Interviewer: The target is an Immunity protein 35 domain-containing protein from Actinomycetes.

Target sequence: MAITYEQARDRVVAELQPTWTNGTFCIDDRTIVENDDMYVFEVGAREYLKDRDPAFEIVGGVTVVFKEDGRVDSLPSVQVATDQSIQRRPNPRPTFG

Starting antibody Fv, each chain numbered sequentially: VH: QVQLQESGPGLVKPSETLSLTCTVSGFSVSGALWHWVRQAPGKGLEWLGVIYDKDKTEYNTPFTSRLTISVDTSKNQFSLKLSSVTAADTAVYYCARSGFFDVFHWGQGTLVTVSS VL: EIVLTQSPDFQSVTPKEKVTITCRASQSVELMLHWYQQKPDQSPKLLIKHIEYLESGIPSRFSGSGSGTDFTLTINSLEAEDAATYYCQQDQDIPFTFGQGTKLEIK

A model of the two together, with the target as the first chain:
């Protein structure tokens, strides 16, 4: 059973927020990013994502949730950036703020 | 913090090879897409090419026969070579980083003049 | 290759007036359209990413709009420090491309 974007976002929060230590946990969900297999989430510190404080920049992989089983994982940023199947659309109800 | 610094000769003779290096600090050169962009005096920005995954390259069409971009992971650097230069290749050359969620983070730029 | 065409190439503008710069893509770039400001002897500075999202530290007088192939950068009350050249840029497809630039001067 495929999960919804909002269910996937809730899983990212549940998986990552409890152990988050670099600034304030934040998802910039102003765009919905997905392909047939997964949702892709921009996760980081609010101090960087909103305020652009470079001390809070997190470098590394991007957070994904697979649609088939809801598993949260991290993929290399370059792998996602070069995946032509990835599509973006505006999120009508973002939580970013 | 992540920094990008271009280096290389500021003067290159016509018909020779223009060679520049971008030194990356605060971030692994293996973790992003790395670009060269140039700007001739008084002109617009021109994307030259990108390297990612150490050796995968895409070059802008006019440069496919003259441009080589490469990575040196041991020095955390990436480089540009542009062969057979003319005065038209005089420009400020920028290196830049991008990623899936990152729009370009630019170096400071370095002027290269092609002149006899 | 996706060609970005800006309009106008140049504009001389009175302070406090509204400025509109357009960017037209030769094919859809979806949301992957960004705006930069460049002042003389400086690297380009990101103003707006993904059509409409204002970068931190950029004054609220700047805004972006559009979709697909037609995009607009707006400066709602021009200030003297806004004299610069403005570029749109797409990263939907490699090769990444820039518009030819729009130079704004203050009267």
């Amino acid at each position: 059973m495929a999960i919804t974007y909002e269910q996937a976002r809730d899983r990212v929060v549940a998986e990552l927020q409890p152990t988050w230590t670099n600034g304030t946990f934040c998802i910039d969900d102003r765009t919905i990013v997905e392909n047939d297999d997964m949702y892709v989430f921009e996760v980081g510190a609010r101090e960087y994502l909103k305020d652009r404080d470079p001390a809070f920049e997190i470098v590394g992989g991007v957070t994904v949730v697979f649609k088939e089983d809801g598993r949260v994982d991290s993929l290399p940023s370059v792998q996602v950036a070069t995946d032509q199947s990835i599509q973006r659309r505006p999120n009508p109800r973002p939580t970013f703020g | 913090q992540v920094q990008l610094q271009e280096s290389g000769p500021g003067l290159v003779k016509p018909s020779e090879t223009l060679s520049l290096t971008c030194t990356v600090s605060g971030f692994s050169v293996s973790g992003a897409l790395w670009h060269w962009v140039r700007q001739a005096p008084g002109k617009g920005l021109e994307w030259l090419g990108v390297i990612y995954d150490k050796d995968k390259t895409e070059y802008n069409t006019p440069f496919t026969s003259r441009l080589t971009i490469s990575v040196d992971t041991s020095k955390n650097q990436f480089s540009l070579k542009l062969s057979s230069v003319t005065a038209a290749d005089t420009a400020v050359y920028y290196c830049a980083r991008s990623g899936f969620f990152d729009v370009f983070h630019w170096g400071q730029g370095t002027l290269v003049t092609v002149s006899s | 290759e996706i060609v970005l065409t800006q309009s106008p190439d140049f504009q001389s503008v009175t302070p406090k007036e509204k400025v509109t710069i357009t960017c037209r893509a030769s094919q859809s770039v979806e949301l992957m359209l960004h705006w930069y400001q460049q002042k003389p002897d400086q690297s380009p500075k990101l103003l707006i990413k993904h059509i409409e999202y204002l970068e931190s530290g950029i004054p609220s007088r700047f805004s972006g709009s559009g979709s697909g192939t037609d995009f607009t950068l707006t400066i709602n009350s021009l200030e003297a420090e806004d004299a610069a050249t403005y570029y749109c840029q797409q990263d939907q497809d490699i090769p990444f491309t820039f518009g030819q630039g729009t130079k704004l001067e203050i009267k």

Designer: All structures and binding changes here are predictions, not measurements.

Interviewer: Do VH G31E and VH F100L help or harm binding?

Designer: They are predicted to help, and become the running best. Glu31 reaches target Val59, where glycine only grazed Ser77 and Val78. Leu100 gives up several of phenylalanine's contacts but keeps target Val80, Ala81 and a backbone hydrogen bond to Arg88, and adds Val62. Either mutation could be responsible.

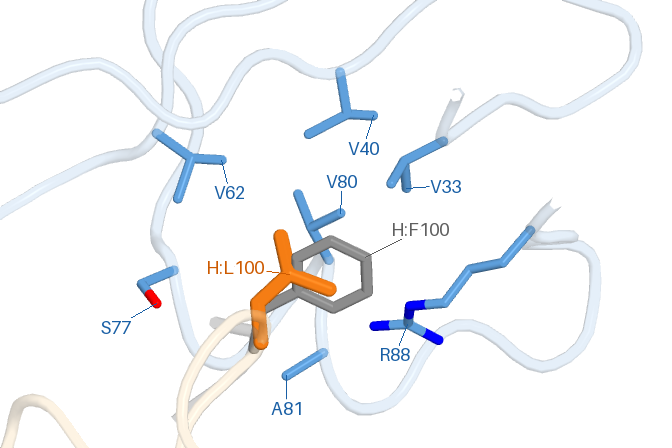
VH F100L, old side chain gray and new orange, with target Val62, Val80, Ala81 and Arg88 among the blue residues. Dashes in these pictures mark polar contacts in a single prediction; the text follows the consensus of the predictions, so the two can differ.

Interviewer: Is binding lower or higher after VH F101R and VL Y53G?

Designer: Much lower, by prediction. Phe101 lay against target Val40, Phe41 and Glu42, and Tyr53 against target Arg30. The variant cannot be placed reliably, but a charge probably suits that largely nonpolar Phe101 site poorly.

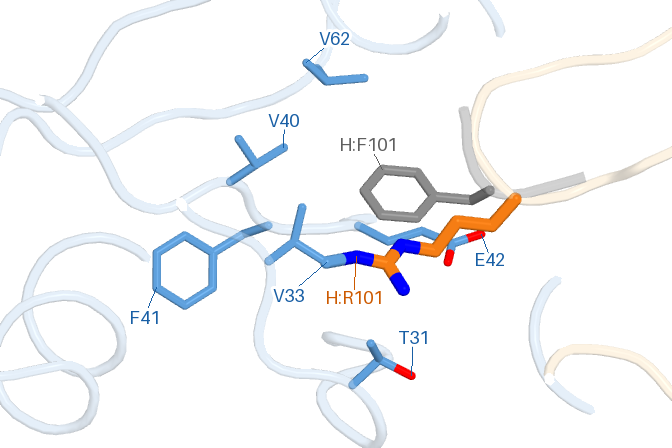
VH F101R with target Val40, Phe41 and Glu42.

Interviewer: I need at least the running best's binding. Does VH R97Y with VL E55Q clear that bar?

Designer: No, it is predicted to fall far short. The mutations remove the charges behind salt bridges to target Glu57 and Arg52, respectively, and no dependable bound structure emerges.

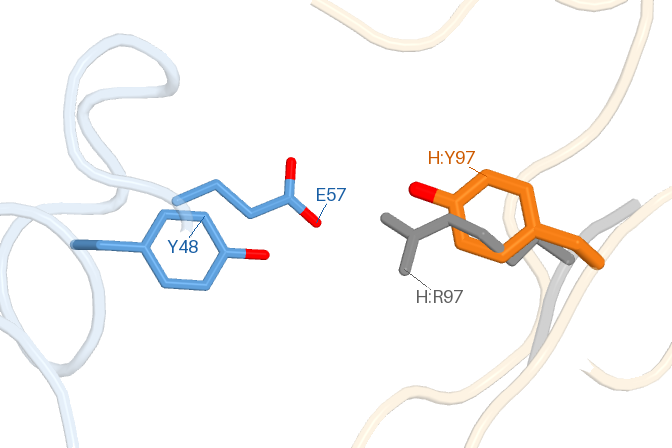
VH R97Y with target Tyr48 and Glu57.

Interviewer: Tell me plainly whether VL M32D with VL Y53V helps or harms.

Designer: It helps in the model, and both carry forward. Met32 merely rested against target Arg88, whereas Asp32 pairs with its charge, and VL His50 gains a hydrogen bond to it. Val53 still touches target Arg30 but loses tyrosine's bond to its backbone, while the VL Leu54 backbone now bonds to that arginine.

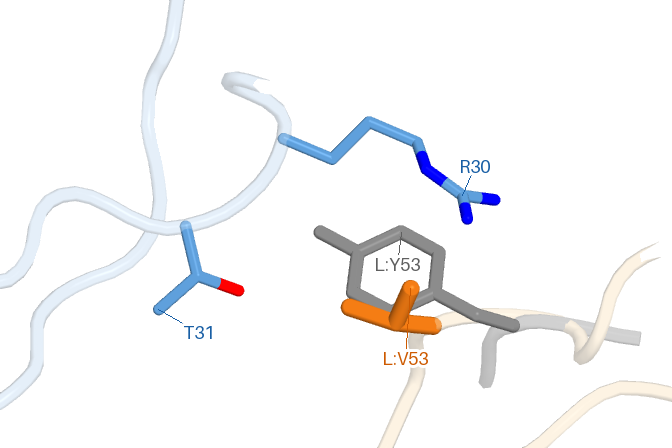
VL Y53V with target Arg30 and Thr31.

Interviewer: Does binding fall or rise with VH R97Y and VL S56Q?

Designer: Predicted binding falls sharply. Tyr97 finds no lasting contact to replace the bridge to target Glu57. Gln56 trades a bond to target Leu49's backbone for contact with target Phe96. Both R97Y variants fare badly, which suggests the bridge matters, though neither isolates it.

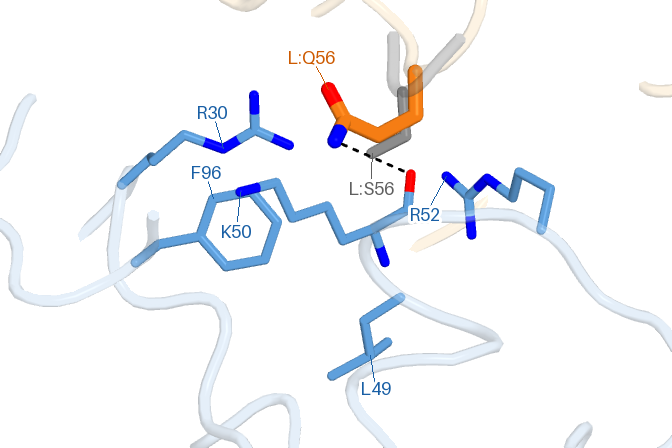
VL S56Q with target Leu49, Lys50, Arg52 and Phe96.

Interviewer: Does VH E31L with VL Q92Y at least match the running best?

Designer: No, its computed binding falls short. Leu31 meets target Val59, whereas Glu31 in the running best only skims Gly60, Ser77 and Val78. VL position 92 has no persistent contact either way, so the contacts don't explain the loss.

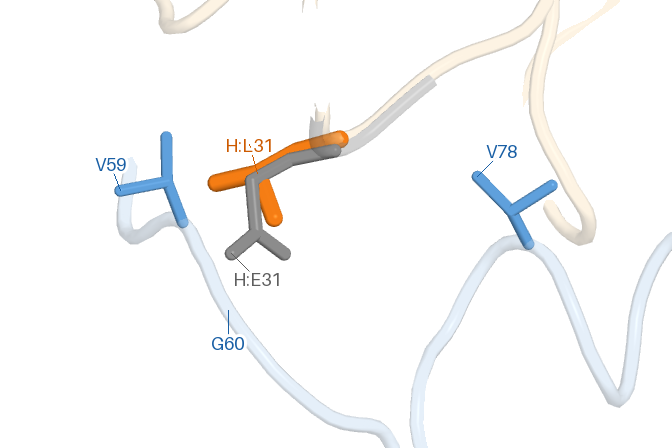
VH E31L with target Val59, Gly60 and Val78.

Interviewer: Are VH S28P and VL F96Y a help or a harm?

Designer: A predicted help, and both join the running best. Pro28 settles against target Val59, where serine had no regular partner. VH Phe27 gains target Glu57, and VH Glu31 a backbone hydrogen bond to target Ser77, so proline may be steadying the loop. VL position 96 remains without lasting contact.

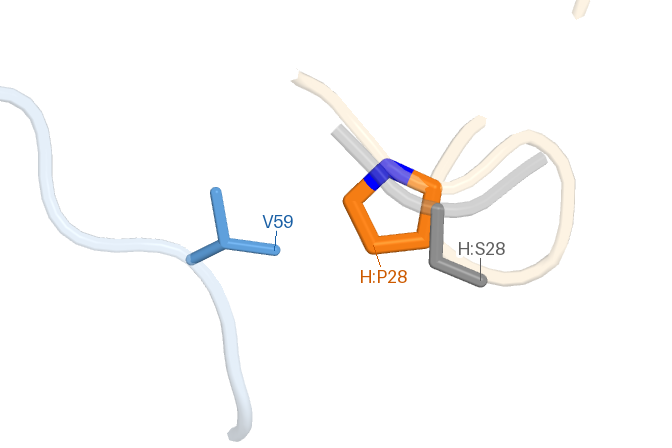
VH S28P with target Val59.

Interviewer: Is binding lower or higher with VH L100W and VL V53Y?

Designer: Far lower in the model. Trp100 touches more of the target's nonpolar patch but loses the backbone bond to Arg88, and the recent VH Phe27 and Glu31 gains disappear. Tyr53 restores its bond to target Arg30. The bulky tryptophan may displace the loops.

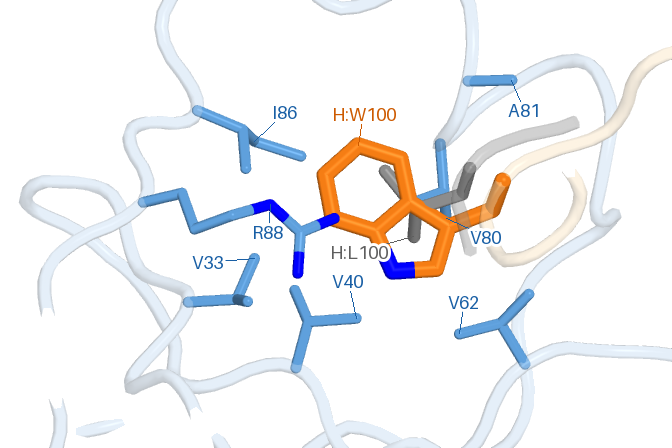
VH L100W with target Val33, Val40, Ile86 and Arg88.

Interviewer: Does VH S30T with VH K56N hold up to the running best?

Designer: Yes, it is expected to roughly match it, though neither mutation is kept. Threonine, like serine, just brushes target Val78, and VH position 56 has no consistent partner before or after.

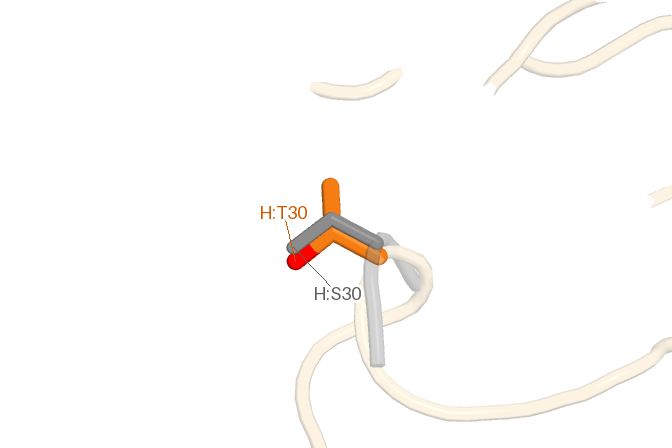
VH S30T, with no target residue near enough to draw.

Interviewer: Do VH Y52I and VL E55Y help or harm?

Designer: They harm predicted binding. Ile52 keeps target Thr82 but loses Val78, which the ring also covered. Tyr55 touches and hydrogen-bonds to target Arg52 but cannot supply glutamate's salt bridge. Either loss could matter.

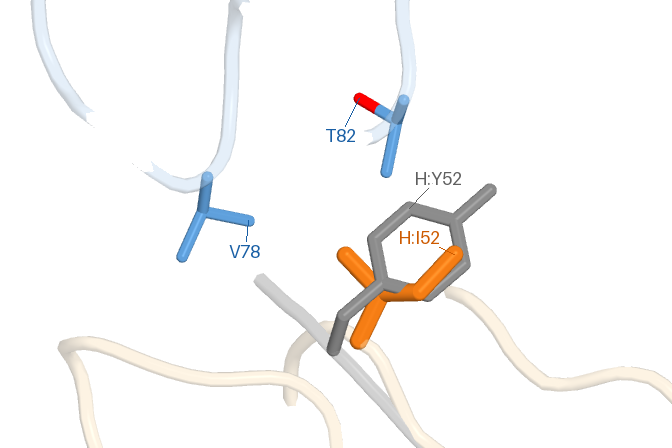
VH Y52I with target Val78 and Thr82.

Interviewer: Which way does binding move after VL K49Q and VL S56Q?

Designer: Down, as computed, even though Gln49 removes a positive charge near target Arg30 and Arg52. Gln56 loses serine's bond to target Leu49's backbone, VH Glu31 its bond to target Serine 77, and VH Phe101 its contact with target Val40. Those losses may outweigh any eased repulsion.

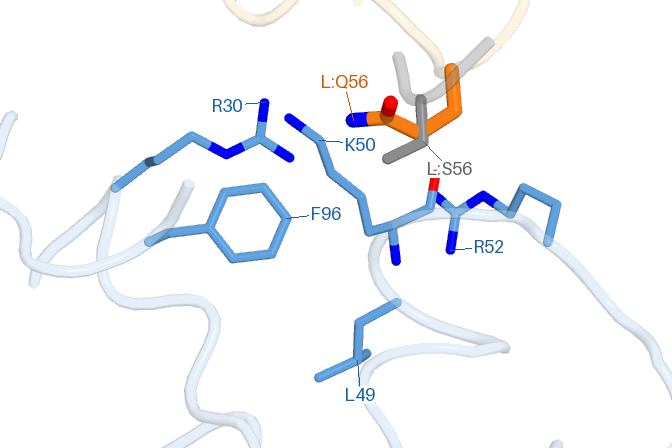
VL S56Q with target Arg30, Leu49, Lys50 and Arg52.

Interviewer: Is VH S30I with VH L100Y at least as good as the running best?

Designer: No, it is predicted to be far worse. Ile30 loses a faint touch on target Val78. Tyr100 spreads across the target much as phenylalanine did and bonds to Ser77 and Arg88, but leaves Val62, while VH Phe27 and Glu31 lose contacts. Again, a large ring here seems to cost fit elsewhere.

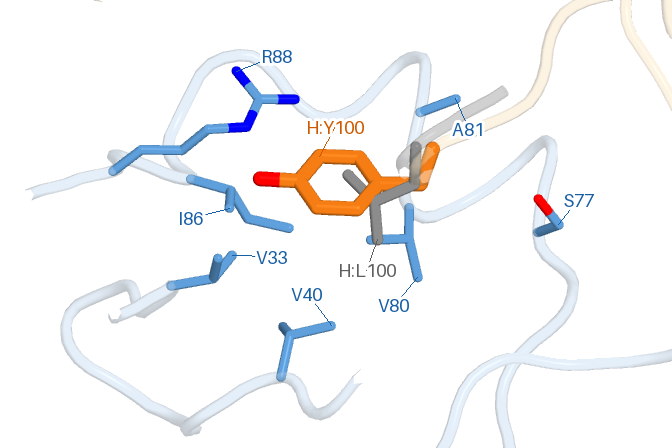
VH L100Y with target Ser77, Val80, Ile86 and Arg88.

Interviewer: Plainly, do VH F27M and VH D53Y help or harm?

Designer: Neither, really, in the prediction, so the running best stands. Met27 keeps target Val59 but drops Glu57. Tyr53 leans on target Val78, which aspartate hardly reached, and bonds to Gln79's backbone. VH Pro28 and Glu31 lose target Val59, so gains and losses may cancel.

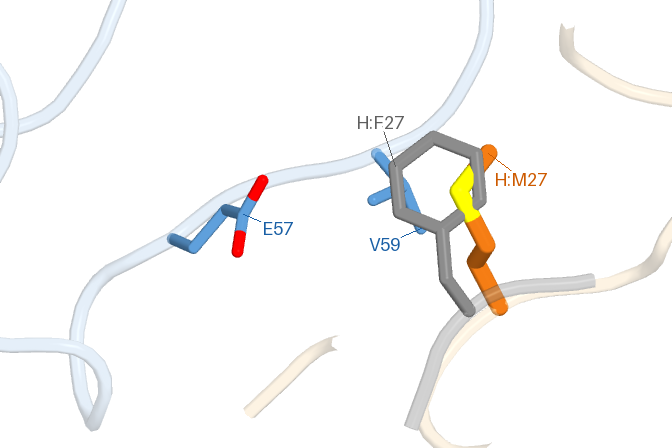
VH F27M with target Glu57 and Val59.

Interviewer: Is binding lower or higher after VH E31Q and VH F101L?

Designer: Predicted binding is much lower. Glu31 engaged target Val59 and Ser77, and Phe101 spanned target Val33, Val40, Phe41, Glu42 and Val62. The new arrangement is too uncertain to read, but leucine may be too small to replace that ring.

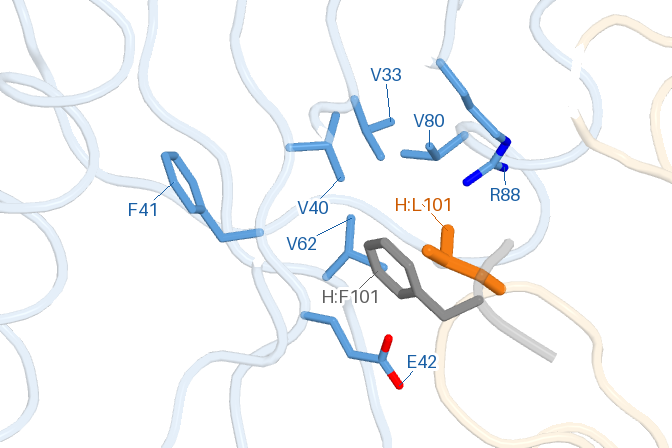
VH F101L with target Val33, Val40, Phe41, Glu42 and Val62.

Interviewer: Does VH V103P with VL L31A meet the bar set by the running best?

Designer: Yes, it is predicted to surpass it, and both are kept. Ala31 retains target Arg88 while giving up Arg89 and Pro90. Pro103, like valine, has no stable target contact, but neighbouring VH Asp102 leaves target Glu57 and forms a salt bridge with Arg52, albeit near the like charge of Glu42. Proline may reshape the loop, though its effect isn't isolated.

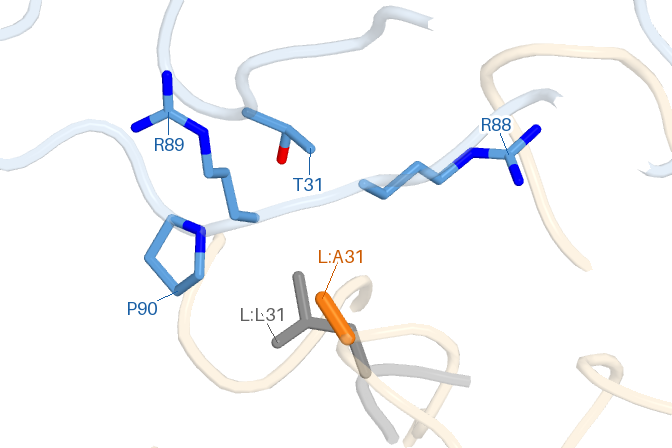
VL L31A with target Arg88, Arg89 and Pro90.

Interviewer: Which design is best overall?

Designer: That one, with a confidently modelled interface and predicted binding far better than the start's. It carries VH S28P, G31E, F100L and V103P, plus VL L31A, M32D, Y53V and F96Y.

Its sequence: VH: QVQLQESGPGLVKPSETLSLTCTVSGFPVSEALWHWVRQAPGKGLEWLGVIYDKDKTEYNTPFTSRLTISVDTSKNQFSLKLSSVTAADTAVYYCARSGLFDPFHWGQGTLVTVSS VL: EIVLTQSPDFQSVTPKEKVTITCRASQSVEADLHWYQQKPDQSPKLLIKHIEVLESGIPSRFSGSGSGTDFTLTINSLEAEDAATYYCQQDQDIPYTFGQGTKLEIK

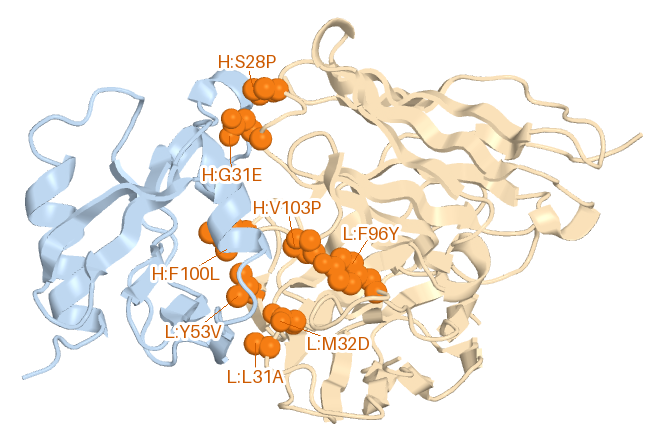
The final complex, target pale blue and binder pale orange, with mutated side chains as orange spheres.

Interviewer: What does this target want from a binder?

Designer: The predictions favor a nonpolar centre of the right size: phenylalanine at VH 101 against target Val40 and Phe41, and leucine at VH 100 against target Val62, Val80 and Ala81. Around it they favor opposite charges, with VH Arg97 facing target Glu57, VL Asp32 facing target Arg88, and VL Glu55 and VH Asp102 facing target Arg52. They also favor VH Tyr52 over target Val78, a small polar serine at VL 56, and prolines at VH 28 and 103.

They argue against large rings at VH 100, arginine or leucine at VH 101, and neutralizing the salt bridges. Because the mutations come in pairs, each single-position preference is an inference.